# Shaping a minibinder against SecB

The target is the preprotein translocase subunit SecB from the Rhizobium/Agrobacterium group, possibly a single domain of it: MMAKARKRQTNPQELSDEAKLYNQVVACAELGNIQLIHINFDVQPRYFLEEPDDEEQANLGYEISVDETHYDPGEGMAACMMSFDVSAGDSQGAALQCKAKYAVSYRIGEVCNEQAVETFLRRVGVFACYPYFRGLFAQIDWAANTHLPPLPIHKESRGKKSFPGEADSEQATLADA

The starting design is a minibinder of 64 residues: HNAYYIALYIIKAKTEEALDAAVDRFLRRRPDVAQAEGEIKYEEEPNPETGKPDKYTAYILVER

The two are predicted to dock like this:
Amino acid sequence: MMAKARKRQTNPQELSDEAKLYNQVVACAELGNIQLIHINFDVQPRYFLEEPDDEEQANLGYEISVDETHYDPGEGMAACMMSFDVSAGDSQGAALQCKAKYAVSYRIGEVCNEQAVETFLRRVGVFACYPYFRGLFAQIDWAANTHLPPLPIHKESRGKKSFPGEADSEQATLADA
Amino acid sequence: HNAYYIALYIIKAKTEEALDAAVDRFLRRRPDVAQAEGEIKYEEEPNPETGKPDKYTAYILVER
């Protein structure tokens, strides 16, 4: 066993205080519930017309937002609202739009820093909730016969050492399948 | 105070020139996307008859 002093520490003190606080949350958090609380799917007849302009054959948008974060250290509970918005359209605007909102909760096994819990919800919560929406969307797409591609698999960047707040392209890469 | 979000936009075209124009047009219509941190990845698919690309895709990834 070799003890290595990583020079690039980039870590003269190993991890920043923020990273230590975040890791505490990761170590003690357990997913509680993922509850769909709103779903809306609208498609206009023009969506089924073939071939937009030769410049833009498809214009798809996928947006995920996390808001209304809440942490109750006395109850050991954290929660947020997570919204998904899928659109497909043309120069006239969206011809198809699917919106969903989920309430996501975690049990937090020990008292943690509030900002660290919020960061945890934004990162880990997205990875936990996205597959639920991906499955829901696939079912709606099938039922509506809209022939959209499957939603991208949201990959996490396990091979890169990242601290909270350093969420660059790796976390935003939904299509990096 | 904005909610945290991540987004992916997918634009397809039949030529590289058309894709470049479509991306520029999209970003012009969406200054919030153009100003966000992120990246654009490009992908090509070759025409089986000529071996030259005839389907072009841009993936615009942002986080804010």
């Amino acid at each position: 066993m070799m003890a290595k002093a990583r020079k690039r520490q980039t870590n003269p003190q190993e991890l920043s205080d923020e990273a230590k606080l975040y890791n505490q949350v990761v170590a003690c958090a357990e997913l509680g519930n993922i509850q769909l609380i709103h779903i809306n799917f609208d498609v206009q007849p023009r969506y089924f017309l073939e071939e937009p302009d030769d410049e833009e054959q498809a214009n798809l948008g996928y947006e995920i937002s996390v808001d209304e974060t809440h942490y109750d250290p006395g109850e050991g509970m954290a929660a947020c609202m997570m919204s998904f918005d899928v659109s497909a359209g043309d120069s006239q605007g969206a011809a198809l739009q699917c919106k969903a909102k989920y309430a996501v909760s975690y049990r937090i096994g020990e008292v943690c820093n509030e900002q660290a819990v919020e960061t945890f919800l934004r990162r880990v919560g997205v990875f936990a909730c996205y597959p639920y929406f991906r499955g829901l969307f696939a079912q709606i797409d099938w039922a509506a016969n809209t022939h959209l591609p499957p939603l991208p698999i949201h990959k996490e960047s396990r091979g890169k050492k990242s601290f909270p707040g350093e969420a660059d392209s790796e976390q935003a890469t939904l299509a990096d399948a | 105070h904005n909610a945290y979000y991540i987004a992916l936009y997918i634009i397809k075209a039949k030529t590289e020139e058309a894709l470049d124009a479509a991306v520029d047009r999209f970003l012009r219509r969406r200054p919030d996307v153009a100003q966000a941190e992120g990246e654009i990845k490009y992908e090509e698919e070759p025409n089986p008859e000529t071996g030259k690309p005839d389907k072009y895709t841009a993936y615009i990834l942002v986080e804010r």

The site is a SecB strand running from Q57 to D67, together with the acidic loop before it. The binder's first strand pairs with it through backbone hydrogen bonds from Y4, I6, L8, I10 and K12. On the binder's first helix, R25 forms salt bridges with target E55 and E56, while R30 in the following loop pairs with target E63.

All structures and outcomes described here are computational predictions, not measurements. Each trial modifies the incumbent, the best design so far, and is compared with it. Residues belong to the binder unless marked as target or SecB residues.

## The paired strand and its surroundings

Trial 1 makes R25I+E39S+K41P. R25 bridges to target E55 and E56, whereas E39 and K41, on the second strand, have no steady partner. The calculation disfavors the variant and cannot place it reliably on SecB. Lost charge pairing and a proline within a strand are both plausible causes.

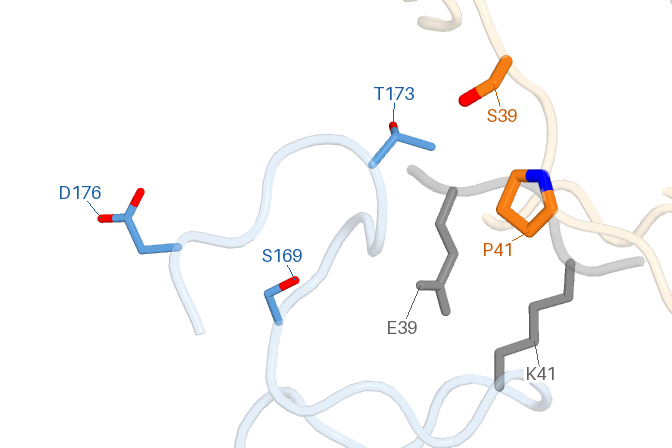
K41P and E39S are shown with target S169, T173 and D176, with old side chains gray, new ones orange and target residues blue. Throughout, dashed lines are the polar contacts of just the one model drawn; the text goes by what most predictions agree on, which may be fewer bonds.

Trial 2 combines I10V+K41Y+E63D. I10 rests against target L60 and Y62, K41 has no regular contact, and binder E63 grazes target Q171. This set is strongly disfavored, with no dependable binding geometry. The shorter valine may cover the hydrophobic patch less well, although its effect is not isolated.

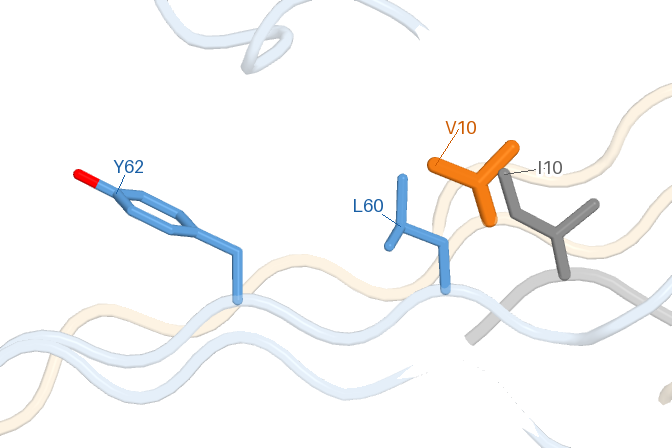
I10V is shown with target L60 and Y62.

In trial 3, A13S+A22I+L61F alters A22, which lies against target E56, and A13 and L61, which brush target E55 and T173 respectively. The result is disfavored and its placement uncertain. A branched, nonpolar isoleucine may fit poorly beside the acidic loop.

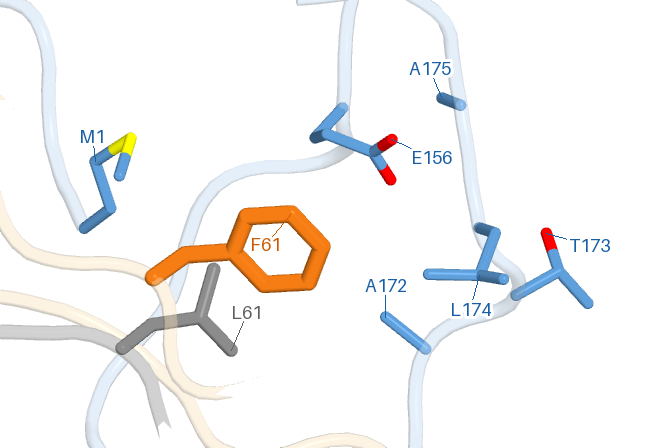
L61F appears with target E156 and A172 through A175.

Trial 4 introduces L8I+A18Y+K41L. L8 nestles against target Y62 and P152, A18 meets target E55, and K41 lacks a partner. The calculation strongly disfavors the combination, and no convincing complex emerges. Branching nearer the backbone could spoil the fit at position 8, or tyrosine could crowd the loop.

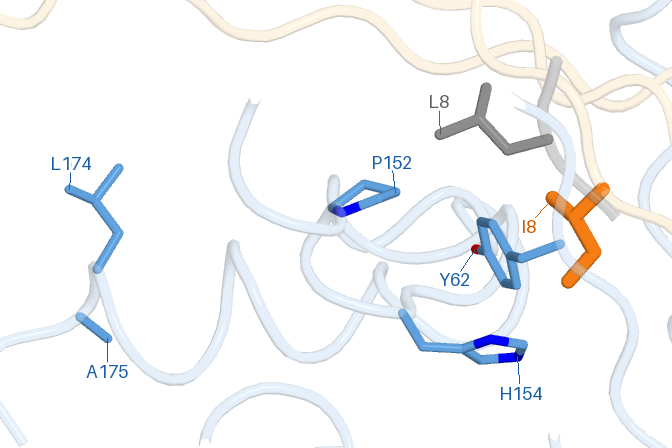
L8I is shown with target Y62, P152 and H154.

Trial 5 tests K14S+E39S+Y59F. Of the original residues, only K14 steadily touches SecB, at Q57. The variant is disfavored and has no reliable pose. Serine may be too short to replace lysine there, and it also removes a positive charge near acidic residues.

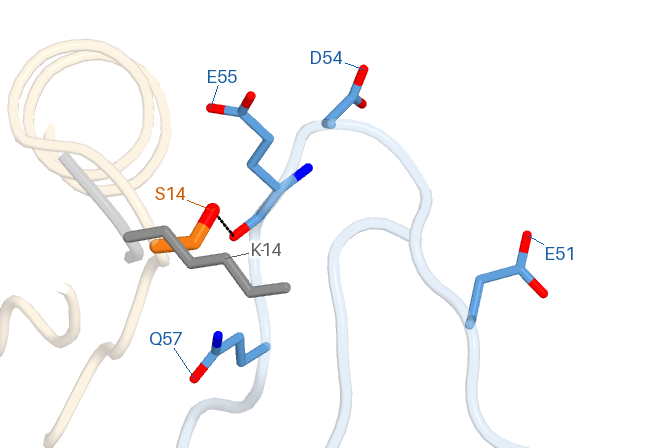
K14S appears with target E51, D54, E55 and Q57.

Trial 6 makes K12Q+K14R. The K12 backbone hydrogen-bonds to target Q57 and A58, and K14 leans on target Q57. The pair is disfavored by the calculation, leaving the new contacts unresolved. Glutamine can make the same backbone bonds, so those bonds alone do not explain the result.

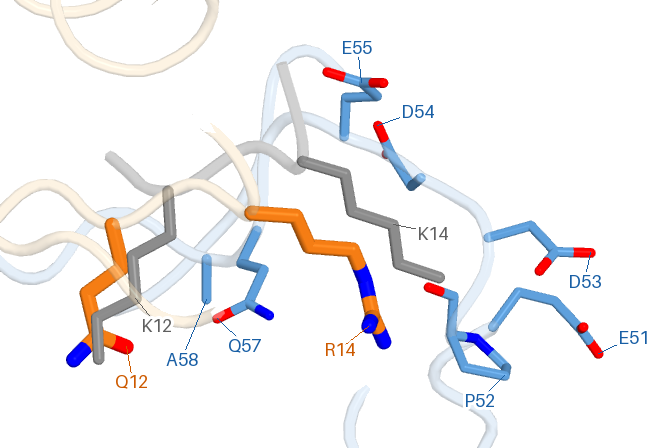
K14R and K12Q are shown with target D53, D54, E55, Q57 and A58.

Trial 7 applies Y9K+R25F+F26L. Y9 lies over target G61 and E63, hydrogen-bonding to the latter; R25 pairs with target E55 and E56; F26 makes no steady contact. This variant is strongly disfavored and cannot be positioned with confidence. Losing both aromatic packing and salt bridges probably contributes.

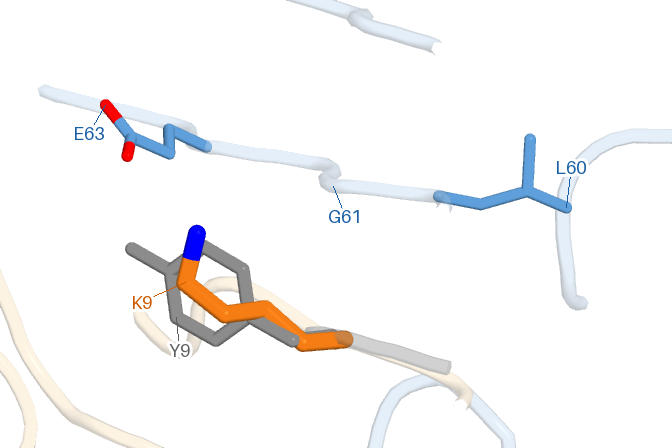
Y9K, laid onto the earlier design's pose, is shown with target L60, G61 and E63.

In trial 8, the substitutions are A3G+I10Y+K12P. A3 skims target V66 and D67, I10 contacts target L60 and Y62, and K12 pairs with the backbone of target Q57 and A58. The calculation strongly disfavors them and finds no trustworthy arrangement. Proline lacks an amide hydrogen, so it could interrupt strand pairing.

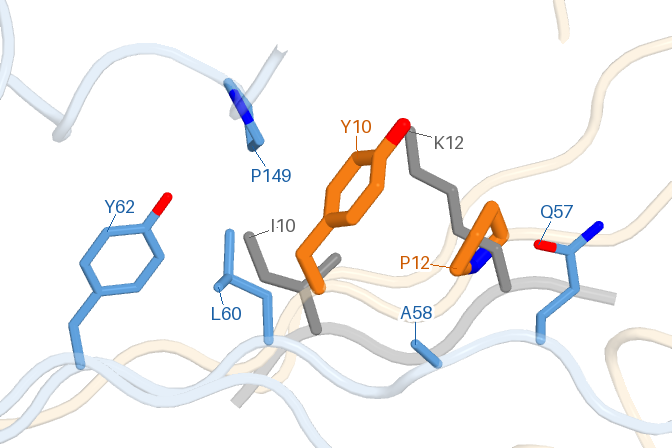
I10Y and K12P appear with target Q57, A58, L60 and Y62.

Trial 9 makes Y5L+A22Y. Y5 lightly touches target I64 and S65, and A22 sits against target E56. The design is disfavored, its docking uncertain. As in trial 3, a larger residue at position 22 may crowd the loop, but neither trial tests this alone.

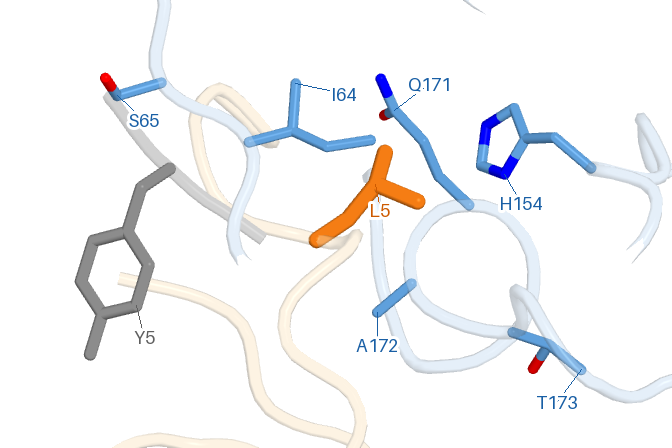
Y5L, laid onto the earlier design's pose, is shown with target I64 and S65.

Trial 10 introduces A7G+E43K, still on the starting design. A7 contacts target E63, and E43 has no steady partner. The pair is favored by the calculation and becomes the incumbent. G7 only brushes target Y62 and E63, as K43 does target E156 and K161. The binder shifts: I11 gains target N59, while L8 loses target P152 and I10 loses target Y62. The benefit may come from this resettling, since the substituted residues touch so little.

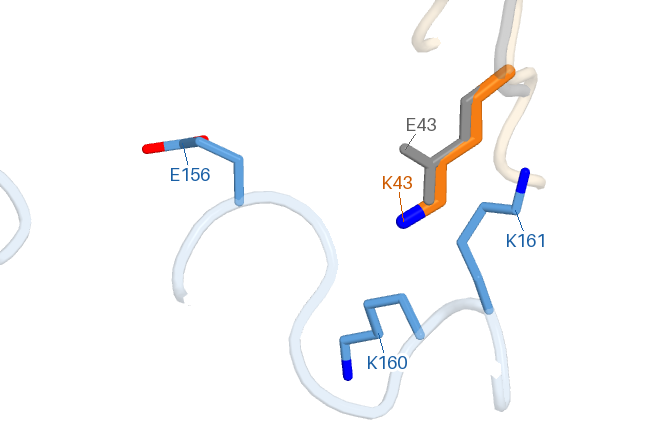
E43K is shown with target E156, K160 and K161, with the old binder laid onto the new pose.

## The acidic loop and the strand's edge

Trial 11 tests A3S+Y9F+K14R. A3 grazes target V66, D67 and R122, and Y9 covers target G61 and E63. K14 now touches target D53 and shares a backbone hydrogen bond with target E55. The calculation strongly favors this set, and all three substitutions are carried forward. In a shifted pose, R14 forms a salt bridge with target D53, F9 keeps the ring's packing without the hydrogen bond to target E63, and S3 remains peripheral. The salt bridge may help, but K14R also belongs to the disfavored trial 6, so context or the accompanying substitutions appear to matter.

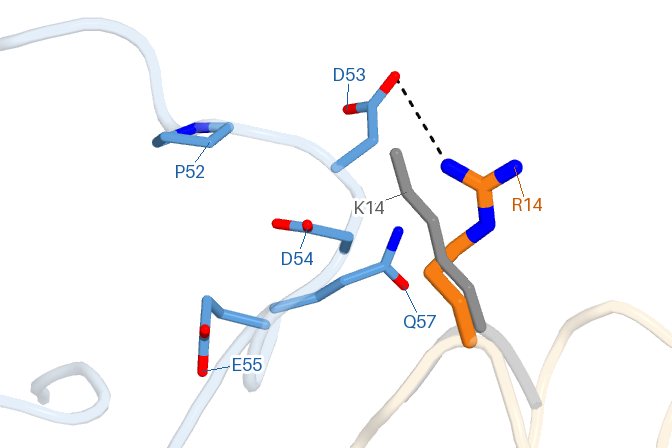
K14R appears with target P52, D53, D54, E55 and Q57.

Trial 12 makes R29Q+K41R. R29 has a glancing contact with target N59, and K41 has no persistent one. The calculation is essentially indifferent, so the incumbent stays. Q29 just reaches target S91 and R41 finds no steady partner, consistent with little change at the interface.

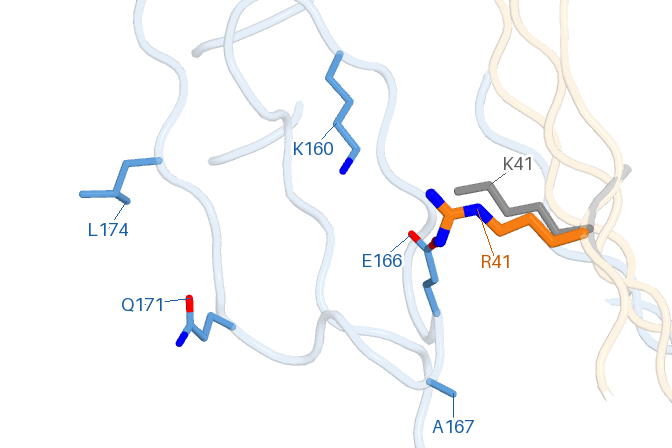
K41R is shown with target K160, E166, A167, Q171 and L174.

In trial 13, I11R+K12Q replaces I11, which rests on target N59, and K12, whose backbone bonds to target A58. The variant is strongly disfavored, with no credible pose. Exchanging a strand-friendly isoleucine for a long, charged arginine may unsettle this end of the pairing. K12Q, shared with trial 6, may also contribute.

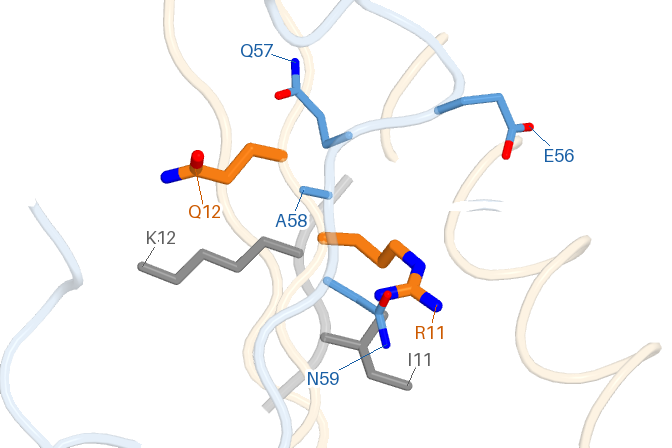
K12Q and I11R appear with target E56, Q57, A58 and N59.

Trial 14 combines A21R+K41R+K43E, which returns position 43 to glutamate. None of the outgoing residues steadily contacts SecB. The combination is favored and becomes the incumbent. R21 forms a salt bridge with target E55, while R41 and E43 have no steady partners. Packing appears between K12 and target A58, A18 and target E55, and R25 and target S91, although I11 leaves target N59. Added charge pairing with the acidic loop is a likely explanation, but A21R is not tested alone.

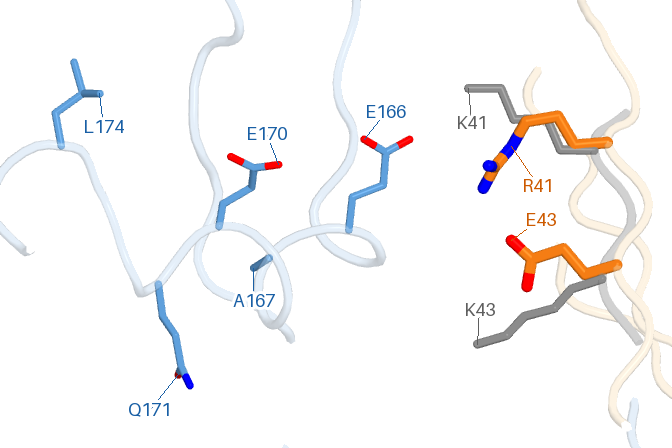
K41R and K43E are shown with target E166, A167, E170, Q171 and L174.

## The hydrophobic face of the strand

Trial 15 introduces I6K+F26Y. I6 pairs with the backbone of target I64 and lies against target F163, while F26 grazes target N59. The calculation strongly disfavors the change and yields no reliable complex. A charged lysine is probably a poor replacement in the nonpolar contact with target F163.

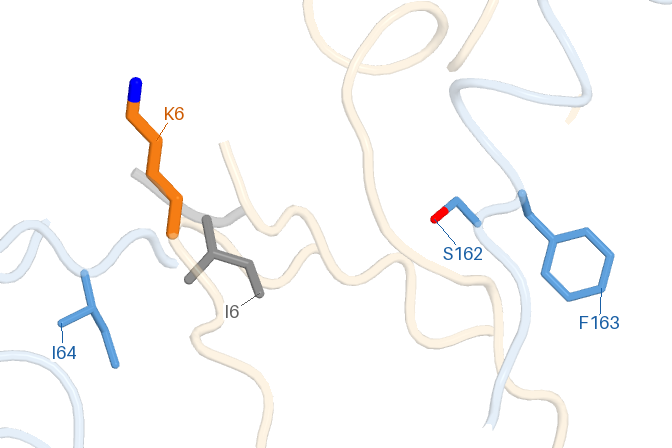
I6K appears with target I64, S162 and F163.

Trial 16 applies L8Q+R21F+R30P. L8 fits against target Y62, F163 and G165, while R21 and R30 bridge to target E55 and E63 respectively. These substitutions are strongly disfavored, and the binder's position is unresolved. They make a hydrophobic contact polar and remove the bridging charges, any of which could be costly.

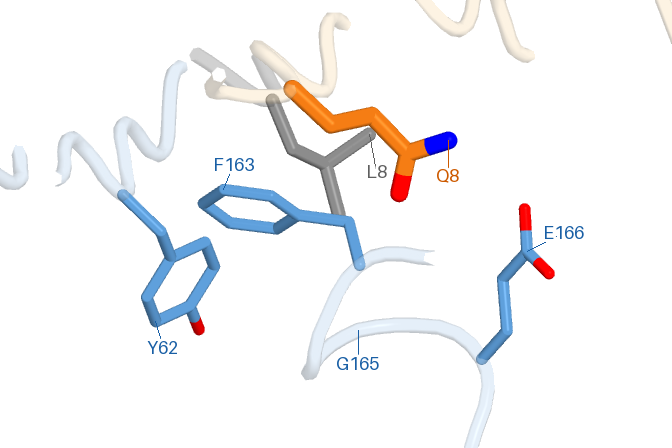
L8Q, laid onto the earlier design's pose, is shown with target Y62, F163, G165 and E166.

Trial 17 makes L8G+K12L+E63D. L8 again starts against target Y62, F163 and G165, K12 engages target Q57 and A58, and binder E63 brushes target K161. The result is strongly disfavored by the calculation. G8 retains the backbone bond to target Y62 but loses the packing. As the binder shifts, L12 moves to target P149, Y4 releases target V66, and R25 leaves target S91. New contacts, including a salt bridge from D63 to target R158, apparently cannot offset the lost leucine and the fraying at both ends of the strand.

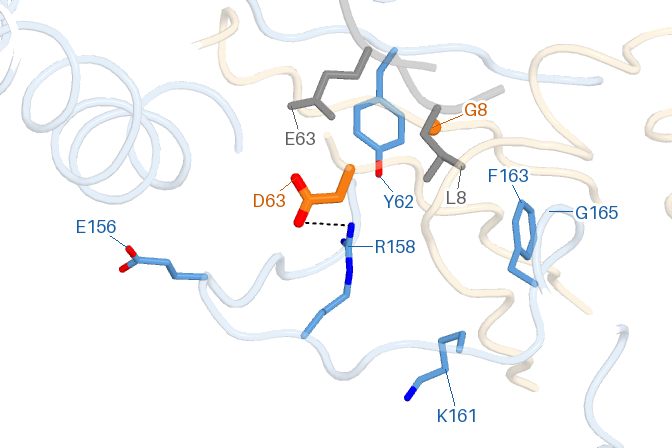
Binder L8G and E63D appear with target Y62, R158, K161, F163 and G165.

Trial 18 tests L8V+I10Y+A18K. L8 occupies the same aromatic patch, I10 bonds to the backbone of target L60, and A18 rests on target E55. The calculation disfavors the variant. V8 keeps target Y62 and F163 but misses target G165, Y10 adds packing against target L60 and L174, and K18 scarcely reaches target E55. The shifted binder gains contacts with target N59 and Q57, yet K12 loses its bond to target Q57 and its packing on target A58, and R21 loses its salt bridge. These losses plausibly outweigh the gains.

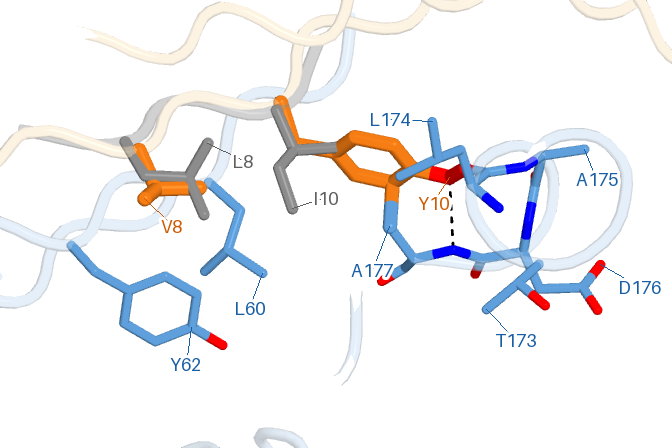
I10Y and L8V are shown with target L60, Y62 and L174.

## The interface as a whole

The best design is the incumbent from trial 14: HNSYYIGLFIIKARTEEALDRAVDRFLRRRPDVAQAEGEIRYEEEPNPETGKPDKYTAYILVER

It carries A3S+A7G+Y9F+K14R+A21R+K41R, is strongly favored over the starting design, and has a confidently predicted interface.

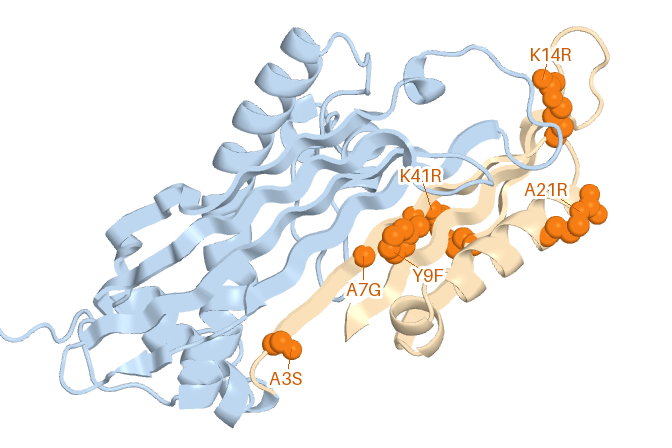
The final complex is shown with SecB pale blue, the binder pale orange, and side chains that differ from the start as orange spheres.

The predictions favor a continuous binder strand whose backbone at positions 4, 6, 8, 10 and 12 pairs with SecB from V66 to Q57. Much of that strand calls for nonpolar or aromatic side chains: Y4 against target V66 and R122, I6 against target F163, and L8 against target Y62, F163 and G165. Every variant replacing L8 or I10 is disfavored, though always alongside other substitutions. At position 9, an aromatic ring covers target G61 and E63 without needing a hydroxyl.

Around the strand, the predictions favor long, positive side chains facing acidic ones, with R21, R25 and R30 pairing with target E55, E56 and E63 respectively. R14 ends up against target Q57, and small residues at 18 and 22 appear to suit the close approach to the acidic loop. The calculations argue against combinations that put proline in a strand, polar residues at 6 or 8, or bulk at 18 or 22, and against those that replace K12 or remove the bridging arginines.